# Redesigning a Nanobody Against a Helical Bacterial Protein

## The target and the starting interface

The target is a YtzC family protein from Bacillaceae, and the sequence used here may be only one domain of it. The binder is a nanobody of 113 residues. Both chains are numbered sequentially from the first residue shown, not by an antibody numbering scheme.

Target sequence: MVATRESVDNIIQQANQCIENAEEQLDISNRNGYEINSEYSNVQRELANVENEIRKLMDSASHQQRDQLHRIHLVVTNYMNDMVLDHIQLNKYE

Starting nanobody: QVQLQESGGGLVQPGGSLRLSCAASGTGASLFNAGWYRQAPGKERELVASIIGRRFTSYAESVEGRFTISRDNVKNTLYLQMNSLKPEDTAMYYCRDESSGSWGQGTQVTVSS

Structure prediction before any mutation:
């Protein structure tokens, strides 16, 4: 059985929220001299959880759903890496 | 409910440029995860350009280097700058809010001498 449209929509919404939270925490860290707090660590955990769920859904996704999941999976992974490194110049991705 | 309105299409000669706009309104309209799609006669609707968050963009191979997707968060508007237009770019262009799944009504782009 392939992933349902509902389950794909739900994980994309969760991923979008995690990405937005990651962008916010990276901004806060940059403004505060890269000090990391518990909210920063919570977002890292959320990204890891969402990344795992995306991988599971891609295994059962249709071709259209897989493309959609793949695009957002790449973004989640990039933010996971960025938050480990603390300081990635944003212009590398323009 | 998210409402999307495209504009900026028209008739243009090969090598010309157009800028498409997609204004988003309604509850939850953010265009955080959004894209431009196109559909030529007799073909399936295809993704042309995608933007996620502030810095992640991607393009179909056929338009890479010629088209640029961007978003103005203040105006809540998605843009597609199309340069070096070719006849094969002729299509109805749609914007999509990927978070809500909402589509605009489309704007026609015709590239012809």
């Amino acid at each position: 059985m392939v992933a349902t449209r509902e389950s794909v929509d739900n994980i994309i919404q969760q991923a979008n929220q995690c990405i937005e939270n990651a962008e916010e925490q990276l901004d806060i860290s940059n403004r505060n001299g890269y000090e990391i707090n518990s909210e920063y660590s919570n977002v890292q955990r959320e990204l890891a959880n969402v990344e795992n769920e995306i991988r599971k859904l891609m295994d059962s996704a249709s071709h259209q759903q897989r493309d959609q999941l793949h695009r957002i999976h790449l973004v989640v992974t990039n933010y996971m890496n960025d938050m480990v490194l603390d300081h990635i110049q944003l212009n590398k991705y323009e | 409910q998210v409402q999307l309105q495209e504009s900026g299409g028209g008739l243009v000669q090969p090598g010309g440029s157009l800028r498409l706009s997609c204004a988003a309104s309604g509850t939850g309209a953010s265009l955080f995860n959004a894209g431009w799609y196109r559909q030529a006669p007799g073909k399936e609707r295809e993704l042309v350009a995608s933007i996620i968050g502030r810095r992640f963009t991607s393009y179909a191979e056929s338009v890479e280097g010629r088209f640029t997707i961007s978003r103005d968060n203040v105006k809540n508007t998605l843009y597609l700058q199309m340069n070096s237009l070719k006849p094969e770019d002729t299509a109805m262009y749609y914007c999509r809010d990927e978070s809500s799944g909402s589509w605009g009504q489309g704007t026609q782009v015709t590239v012809s001498s």

The structures are computed, and so is every effect on binding described below: each comes from a structure prediction model, and none from a laboratory test. Whether any of these designs really binds is unknown.

The site lies on helices of the target. One stretch runs from Asp9 to Asp27 and includes Asn16, Ile19, Glu20 and Glu23. The other runs from Gln68 to Asp82 and includes Arg71, Ile72, Val75, Asn78 and Tyr79. It is a mixed surface, with greasy side chains sitting among acids and one prominent arginine.

In the starting model, the binder's CDR1 placed Phe32 against Asn16, Ile19, Glu20 and Glu23, while Asn33 hydrogen-bonded to Asn16. In CDR2, Ile52 and Phe56 covered the greasy patch around Val75. Arg54 paired with the target's Glu23 and Asp27, and Arg55 with its Asp82. Ser99 in CDR3 hydrogen-bonded to Asn16. Each step below was compared with the baseline, meaning the best design so far.

## The CDR3 tip and CDR1

Step 1 tried serine 99 to glycine, in CDR3; binding to the target rose, per the model. Ser99 had hydrogen-bonded to the target's Asn16. Gly99 has no side chain to do that, but its backbone hydrogen-bonded to Gln13 instead. One possible reason is that the smaller residue let the loop sit closer to the helix. Glycine 99 was carried forward into the baseline.

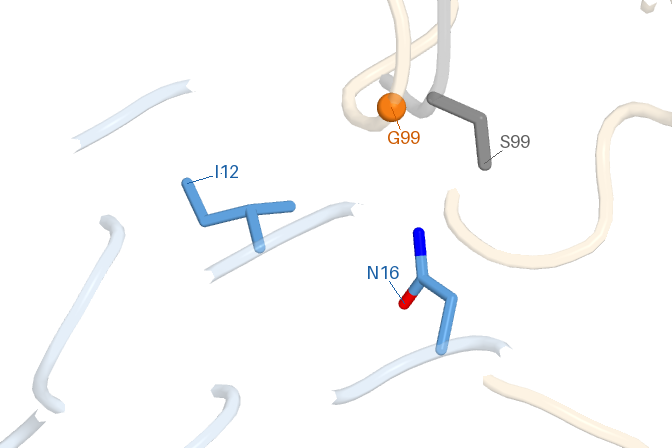
Serine 99 to glycine, near the target's Ile12 and Asn16, with the old side chain in gray, the new residue in orange and the target in blue. Here and below, any dashes link polar atoms that lie close in one sampled model; the discussion ignores those that don't recur across predictions.

Step 2 combined phenylalanine 32 to isoleucine, serine 50 to histidine and isoleucine 52 to phenylalanine. The model's call was that binding went down, by a large margin. In the baseline, Phe32 covered Asn16, Ile19, Glu20 and Glu23, Ile52 sat against Val75, and Ser50 made only slight contact with Arg71. The model could not settle the triple variant on the target with any certainty, so there are no new contacts to compare. Losing the aromatic ring at 32 may have contributed, but the three changes cannot be separated. The baseline stayed as it was.

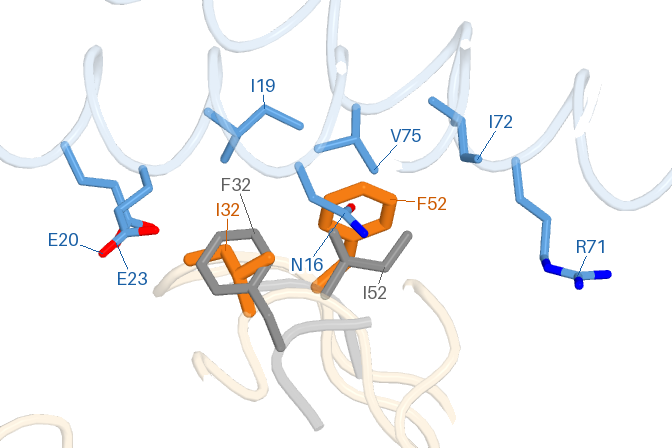
Isoleucine 52 to phenylalanine and phenylalanine 32 to isoleucine, with the target's Asn16, Ile19, Glu20, Glu23, Arg71, Ile72 and Val75.

Step 3 changed phenylalanine 32 to leucine and nothing else. For this substitution, predicted binding to the target was lower. Leu32 still rested on the target's Asn16 and Glu20 but no longer reached Ile19 or Glu23. Leucine is greasy but smaller than phenylalanine and not aromatic, which probably explains the reduced coverage. Phe32 was kept.

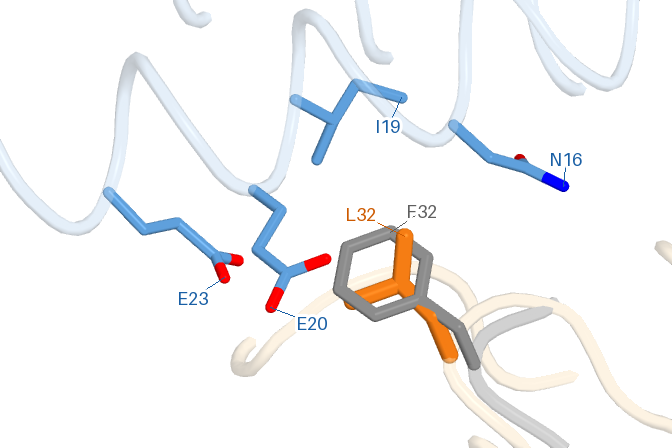
Phenylalanine 32 to leucine, with the target's Asn16, Ile19, Glu20 and Glu23.

## CDR2 and its neighbors

Step 4 was a quick pass on arginine 55 to proline, phenylalanine 56 to tyrosine and glutamate 98 to leucine; together they seemed to hurt predicted binding badly. Arg55 had formed a salt bridge with the target's Asp82 and also contacted Tyr79. Glu98, in CDR3, had paired with Arg71 and hydrogen-bonded to Gln68. Neither proline nor leucine carries a charge, so both salt bridges became impossible, a likely part of the loss. The variant had no reliable placement, and the step says little about tyrosine 56 by itself. None of the three was kept.

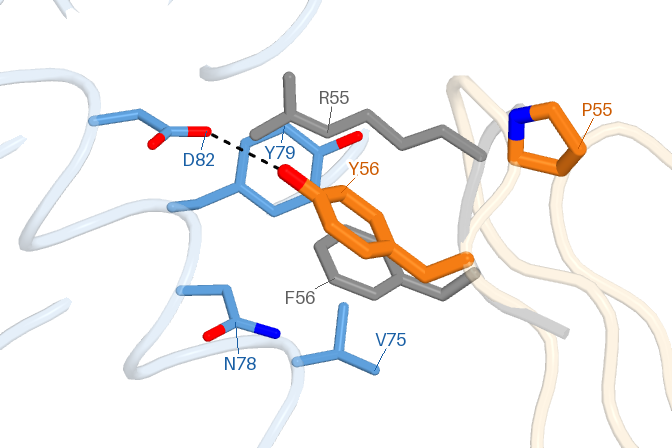
Phenylalanine 56 to tyrosine and arginine 55 to proline, with the target's Val75, Asn78, Tyr79 and Asp82.

Step 5 changed glycine 99 to asparagine. Carrying it, the binder was, in relation to the baseline, strongly impaired in predicted binding. The glycine's backbone had hydrogen-bonded to the target's Gln13; with asparagine, the model gave no dependable arrangement at all. Asparagine can hydrogen-bond, but it is much bulkier than glycine, and there may be little room for a side chain here. Glycine 99 remained.

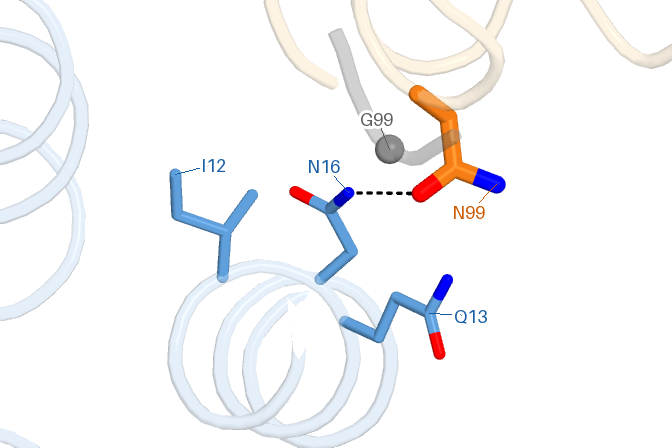
Glycine 99 to asparagine, with the target's Ile12, Gln13 and Asn16.

Step 6 tried glycine 53 to histidine, arginine 54 to histidine and glutamate 98 to glutamine; binding to the target dropped sharply, per the model. Arg54 had been one of the busiest binder residues, with salt bridges to the target's Glu23 and Asp27 and hydrogen bonds to Glu23. Glu98 had held Arg71 and Gln68, while Gly53 only grazed Glu23. Glutamine is neutral and cannot form a salt bridge with Arg71, which may have weakened that corner. With three changes and no trustworthy pose, the blame cannot be divided. The baseline was unchanged.

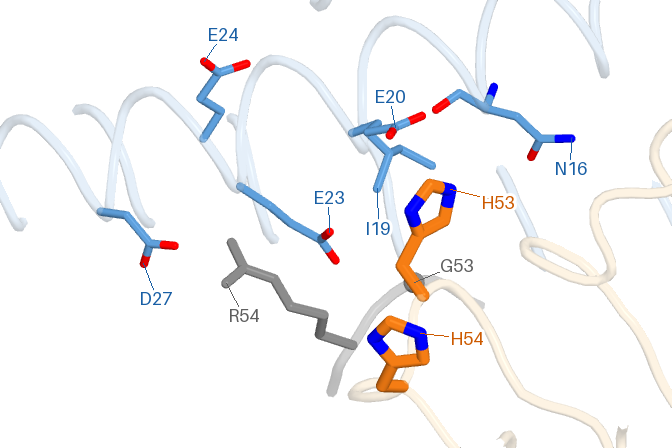
Glycine 53 to histidine and arginine 54 to histidine, laid onto the earlier design's pose, with the target's Asn16, Ile19, Glu20, Glu23, Glu24 and Asp27.

Step 7 changed isoleucine 52 to methionine. The model's call was that binding was down, again by a lot. Ile52 had sat against the target's Val75, and methionine is also greasy, so a change of polarity does not account for the result. Methionine's longer, more flexible side chain may suit the spot less well, but the contacts offer no firm explanation because the variant could not be placed with certainty. Isoleucine stayed.

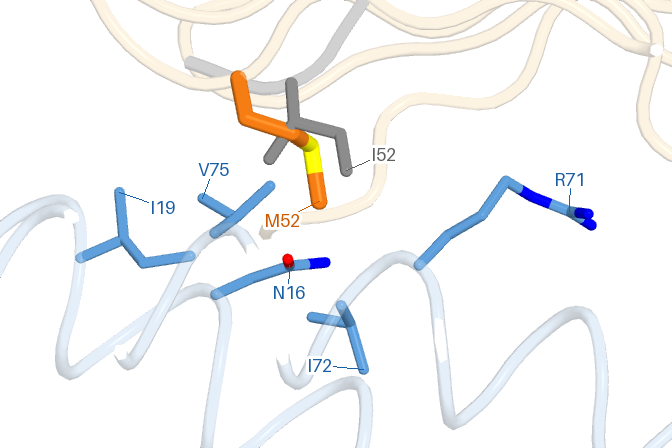
Isoleucine 52 to methionine, with the target's Asn16, Ile19, Arg71, Ile72 and Val75.

Step 8 changed glycine 53 to arginine. For this single substitution, predicted binding to the target was far lower. On charge alone, an arginine near Glu23 might look attractive. But Gly53 made only a faint contact with that glutamate, and the model found no secure placement for the variant. The likeliest reading is that a large side chain did not fit at this position. Glycine 53 was retained.

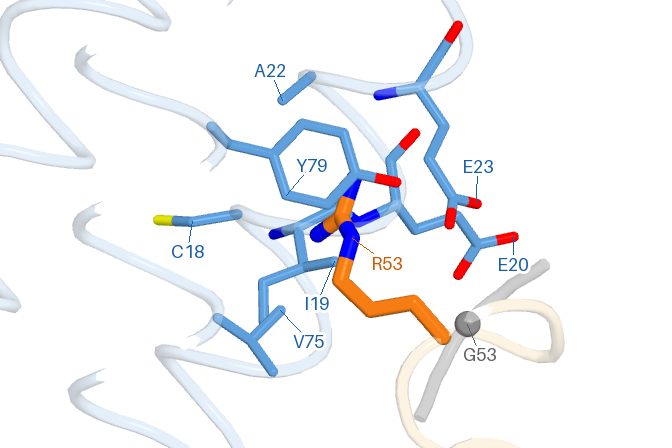
Glycine 53 to arginine, laid onto the earlier design's pose, with the target's Cys18, Ile19, Glu20, Ala22, Glu23, Val75 and Tyr79.

## CDR1 and CDR2 against both helices

Step 9 was a quick pass on asparagine 33 to glutamate; it seemed to hurt predicted binding. Asn33 had hydrogen-bonded to the target's Asn16. Glu33 instead formed a salt bridge with the target's Arg71, and the whole pose shifted. The binder's Arg55 gave up Asp82 for Asp27 and Leu26, the binder's own Arg71 paired with the target's Glu20, and the binder's Leu47 lost its contact with the target's Arg71. The new charge pair was reasonable chemistry, but it apparently did not repay the rearrangement. Asparagine 33 stayed for now.

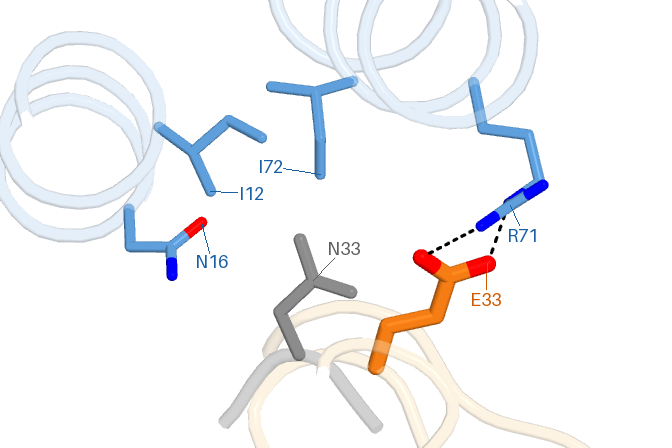
Asparagine 33 to glutamate, with the target's Ile12, Asn16, Arg71 and Ile72.

Step 10 changed phenylalanine 56 to glycine. Carrying it, the binder was greatly impaired in predicted binding relative to the baseline. Phe56 had covered the target's Val75, Asn78 and Tyr79, and glycine has no side chain to replace that surface. Losing the ring probably explains much of the fall, as the model could no longer place the binder with conviction. Phenylalanine 56 was kept.

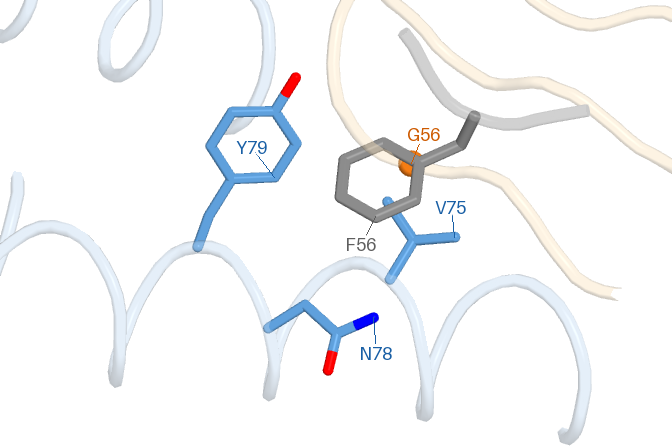
Phenylalanine 56 to glycine, with the target's Val75, Asn78 and Tyr79.

Step 11 tried phenylalanine 32 to tryptophan, arginine 55 to tyrosine and arginine 96 to tyrosine; binding to the target fell steeply, per the model. Tyrosine 55 cannot form the salt bridge that Arg55 made with the target's Asp82, which is one plausible cause. Tryptophan 32 kept an aromatic group but a larger one, and Arg96 had only skimmed Gln68. No convincing pose came out, so the three effects stay tangled. The baseline did not change.

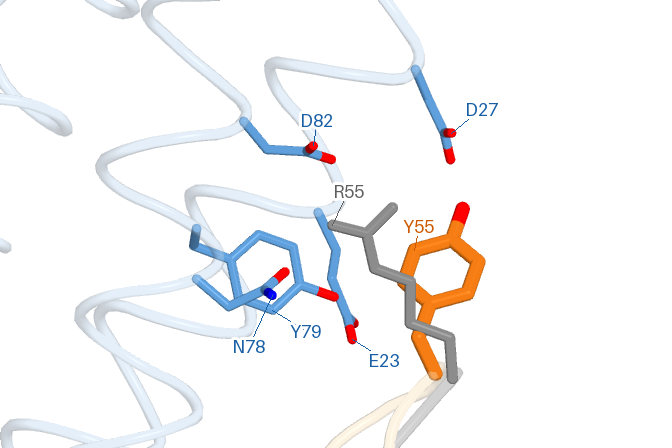
Arginine 55 to tyrosine, laid onto the earlier design's pose, with the target's Glu23, Asp27, Asn78, Tyr79 and Asp82.

Step 12 combined phenylalanine 32 to histidine, serine 50 to asparagine and arginine 54 to asparagine. The model called binding down, and far down. Phe32 had supplied greasy contact and Arg54 positive charge beside the target's Glu23 and Asp27. Asparagine is neutral, so the salt bridges at 54 could not survive, which may be part of the cause. The variant's position on the target was too uncertain to say more. All three were dropped.

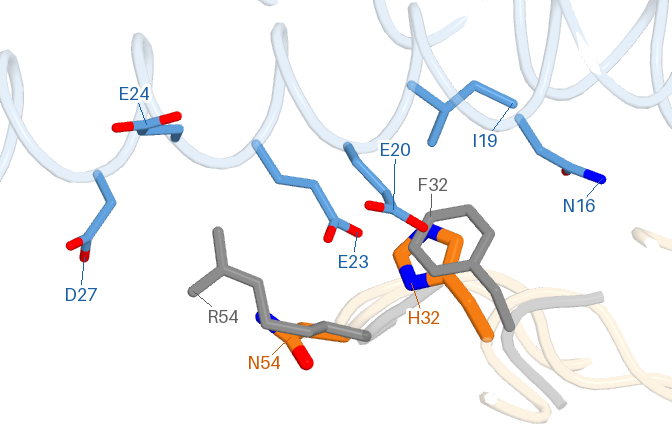
Phenylalanine 32 to histidine and arginine 54 to asparagine, with the target's Asn16, Ile19, Glu20, Glu23, Glu24 and Asp27.

Step 13 changed arginine 54 to serine alone. For this one, predicted binding to the target was lower. Ser54 kept a backbone hydrogen bond to the target's Glu23 and added one from its side chain, but both salt bridges, to Glu23 and Asp27, were gone. A short neutral side chain probably could not make up for the lost charge. Arginine 54 remained.

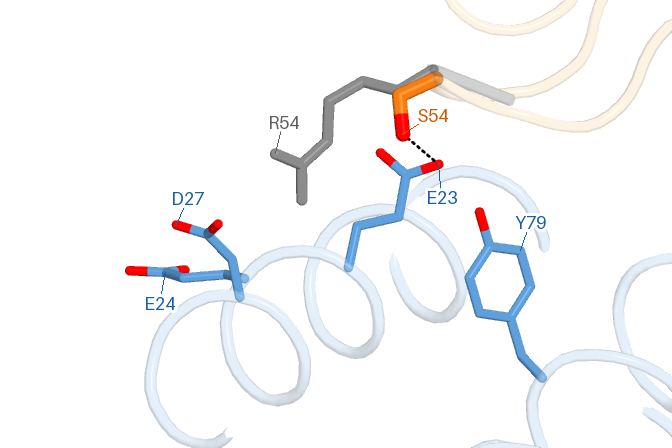
Arginine 54 to serine, with the target's Glu23, Glu24, Asp27 and Tyr79.

## Position 33 and the surrounding loops

Step 14 was a quick pass on asparagine 33 to phenylalanine; it seemed to help predicted binding. The hydrogen bond to the target's Asn16 disappeared, and Phe33 settled against Ile12, Gln68, Arg71 and Ile72. The binder's Ser50 also gained a hydrogen bond to Arg71. A large aromatic side chain plausibly suits this partly greasy spot between the helices better than a small polar one. Phenylalanine 33 joined glycine 99 in the baseline.

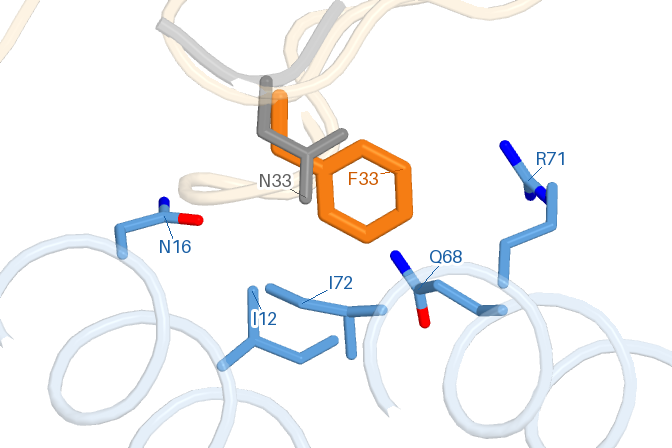
Asparagine 33 to phenylalanine, with the target's Ile12, Asn16, Gln68, Arg71 and Ile72.

Step 15 combined phenylalanine 32 to lysine, arginine 54 to asparagine and phenylalanine 56 to threonine. Carrying all three, the binder was severely impaired in predicted binding relative to the baseline. Lys32 did gain a salt bridge with the target's Glu20, but it lost Ile19. Asn54 kept only its backbone hydrogen bond to Glu23, and Thr56 still touched Val75. Elsewhere, Ser50 and Ile52 let go of Arg71. One new charge pair seemingly could not offset the combined losses. The set was rejected.

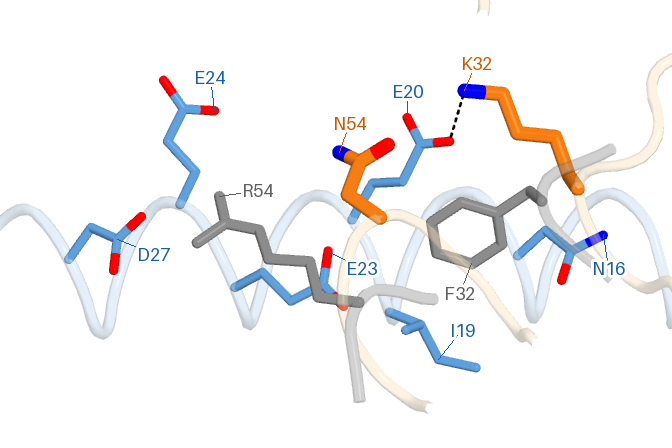
Phenylalanine 32 to lysine and arginine 54 to asparagine, with the target's Asn16, Ile19, Glu20, Glu23, Glu24 and Asp27.

Step 16 tried phenylalanine 33 to serine; binding to the target dropped, per the model. Phe33's broad contact shrank to a light brush with Asn16 and Ile72, and Ser50 lost its hydrogen bond to Arg71. The backbone of Gly99 did hydrogen-bond to Gln13, though that evidently was not enough. Serine is small and polar, which likely left the greasy part of the site poorly covered. Phenylalanine 33 stayed.

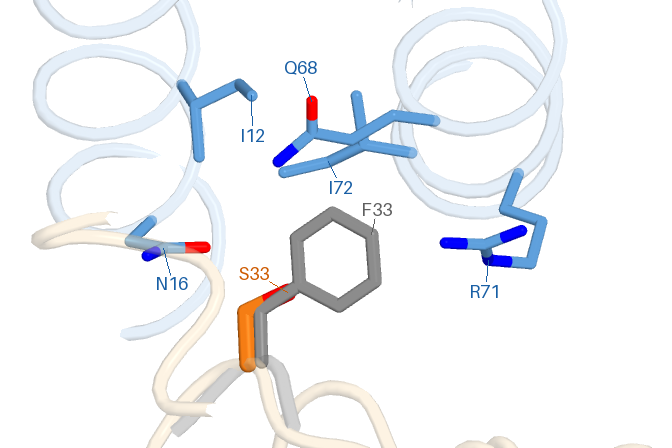
Phenylalanine 33 to serine, with the target's Ile12, Asn16, Gln68, Arg71 and Ile72.

Step 17 combined serine 30 to arginine, phenylalanine 56 to tyrosine and serine 100 to glycine. The model's call was that binding was up. Ser30 had made no lasting contact, whereas Arg30 formed a salt bridge with the target's Glu20. Tyr56 lay against Val75, Asn78 and Tyr79, where Phe56 had been touching only Val75. Position 100 had no steady contact before or after. The added opposite-charge pair may have helped, but no variant isolates any of the three. All were carried forward.

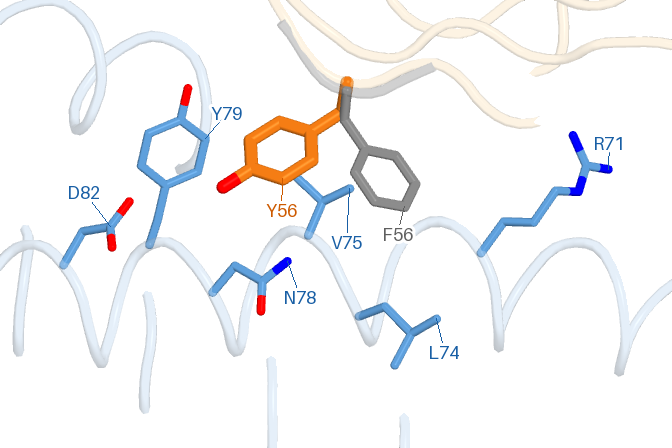
Phenylalanine 56 to tyrosine, with the target's Arg71, Leu74, Val75, Asn78, Tyr79 and Asp82.

## Position 54 beside the acids

Step 18 changed arginine 54 to threonine. For this substitution, predicted binding to the target was lower. Thr54 kept its backbone hydrogen bond to Glu23, added a side-chain one and still rested on that residue. Arg55 gained contact with Tyr79, while Ile52 lost Arg71. Missing were the salt bridges to Glu23 and Asp27, which neutral threonine cannot form and which probably mattered most. Arginine 54 was kept.

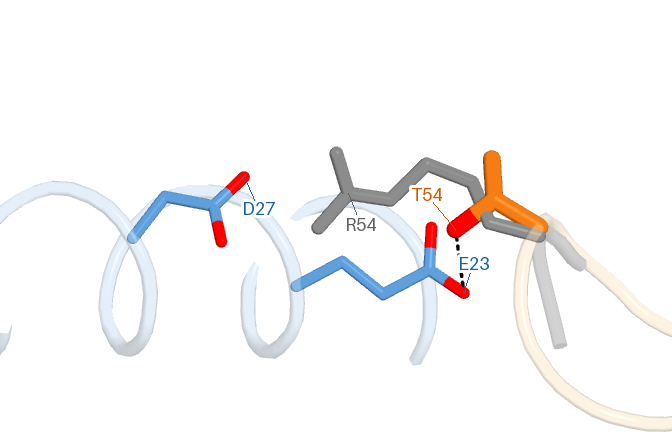
Arginine 54 to threonine, with the target's Glu23 and Asp27.

Step 19 was a quick pass on arginine 54 to histidine; it seemed to hurt predicted binding. His54 held on to Glu23 through backbone and side-chain hydrogen bonds, yet showed no salt bridge to either Glu23 or Asp27. Histidine is shorter than arginine and usually carries less positive charge, a likely reason for the difference. The baseline stood.

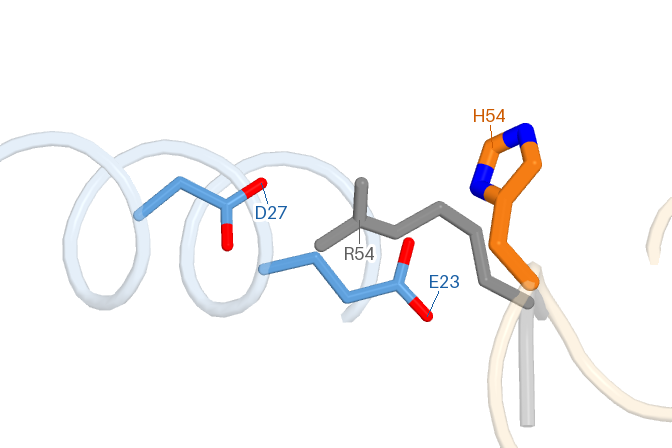
Arginine 54 to histidine, with the target's Glu23 and Asp27.

## The final design

The best design overall was the one from step 17. It differs from the start by arginine 30, phenylalanine 33, tyrosine 56, glycine 99 and glycine 100, and its predicted binding was far better than the starting design's. The model's confidence in the interface itself was only moderate.

Final nanobody: QVQLQESGGGLVQPGGSLRLSCAASGTGARLFFAGWYRQAPGKERELVASIIGRRYTSYAESVEGRFTISRDNVKNTLYLQMNSLKPEDTAMYYCRDEGGGSWGQGTQVTVSS

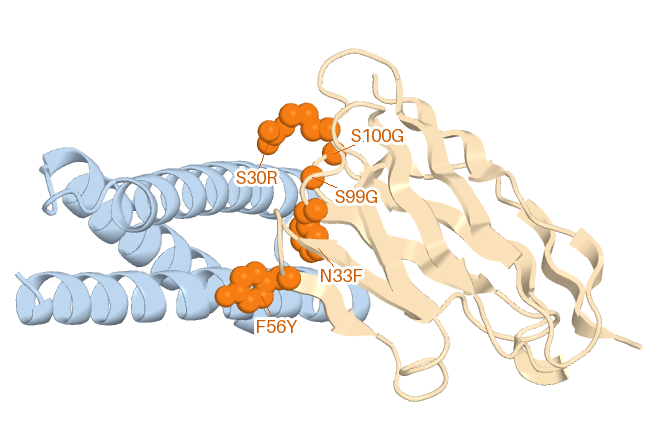
The whole final complex, with the target in pale blue, the binder in pale orange and the side chains that differ from the start as orange spheres.

## What this target wants from a binder

The predictions favor a binder that puts aromatic side chains on the greasy patches and positive charge beside the acids. At position 32, phenylalanine was never bettered: leucine alone was worse, and isoleucine, tryptophan, histidine and lysine all appeared in combinations that did badly. At 33, phenylalanine outdid asparagine and serine, and glutamate had already fallen short of asparagine.

In CDR2, position 52 favors isoleucine, since even greasy methionine was much worse. Position 56 needs a substantial side chain against Val75, Asn78 and Tyr79. Glycine failed there alone, while tyrosine appeared in one poor combination and one good one, so its own effect is unsettled.

Arginine 54 has the clearest case for charge. Serine, threonine and histidine each kept hydrogen bonds to Glu23 but lost the salt bridges, and each was predicted to bind less well. Arg55 facing Asp82 and Glu98 facing Arg71 look valuable too, though both were replaced only in combinations. Arg30 opposite Glu20 is promising on the same terms.

Finally, the predictions favor glycine at 53 and 99. Arginine at 53 and asparagine at 99 each cost a great deal alone, and serine at 99 was weaker than glycine. The things to avoid are bulk at those two glycines, small or polar side chains where an aromatic covers the helices, and neutral replacements for Arg54. A new salt bridge is no guarantee either: glutamate 33 gained one and still lost ground.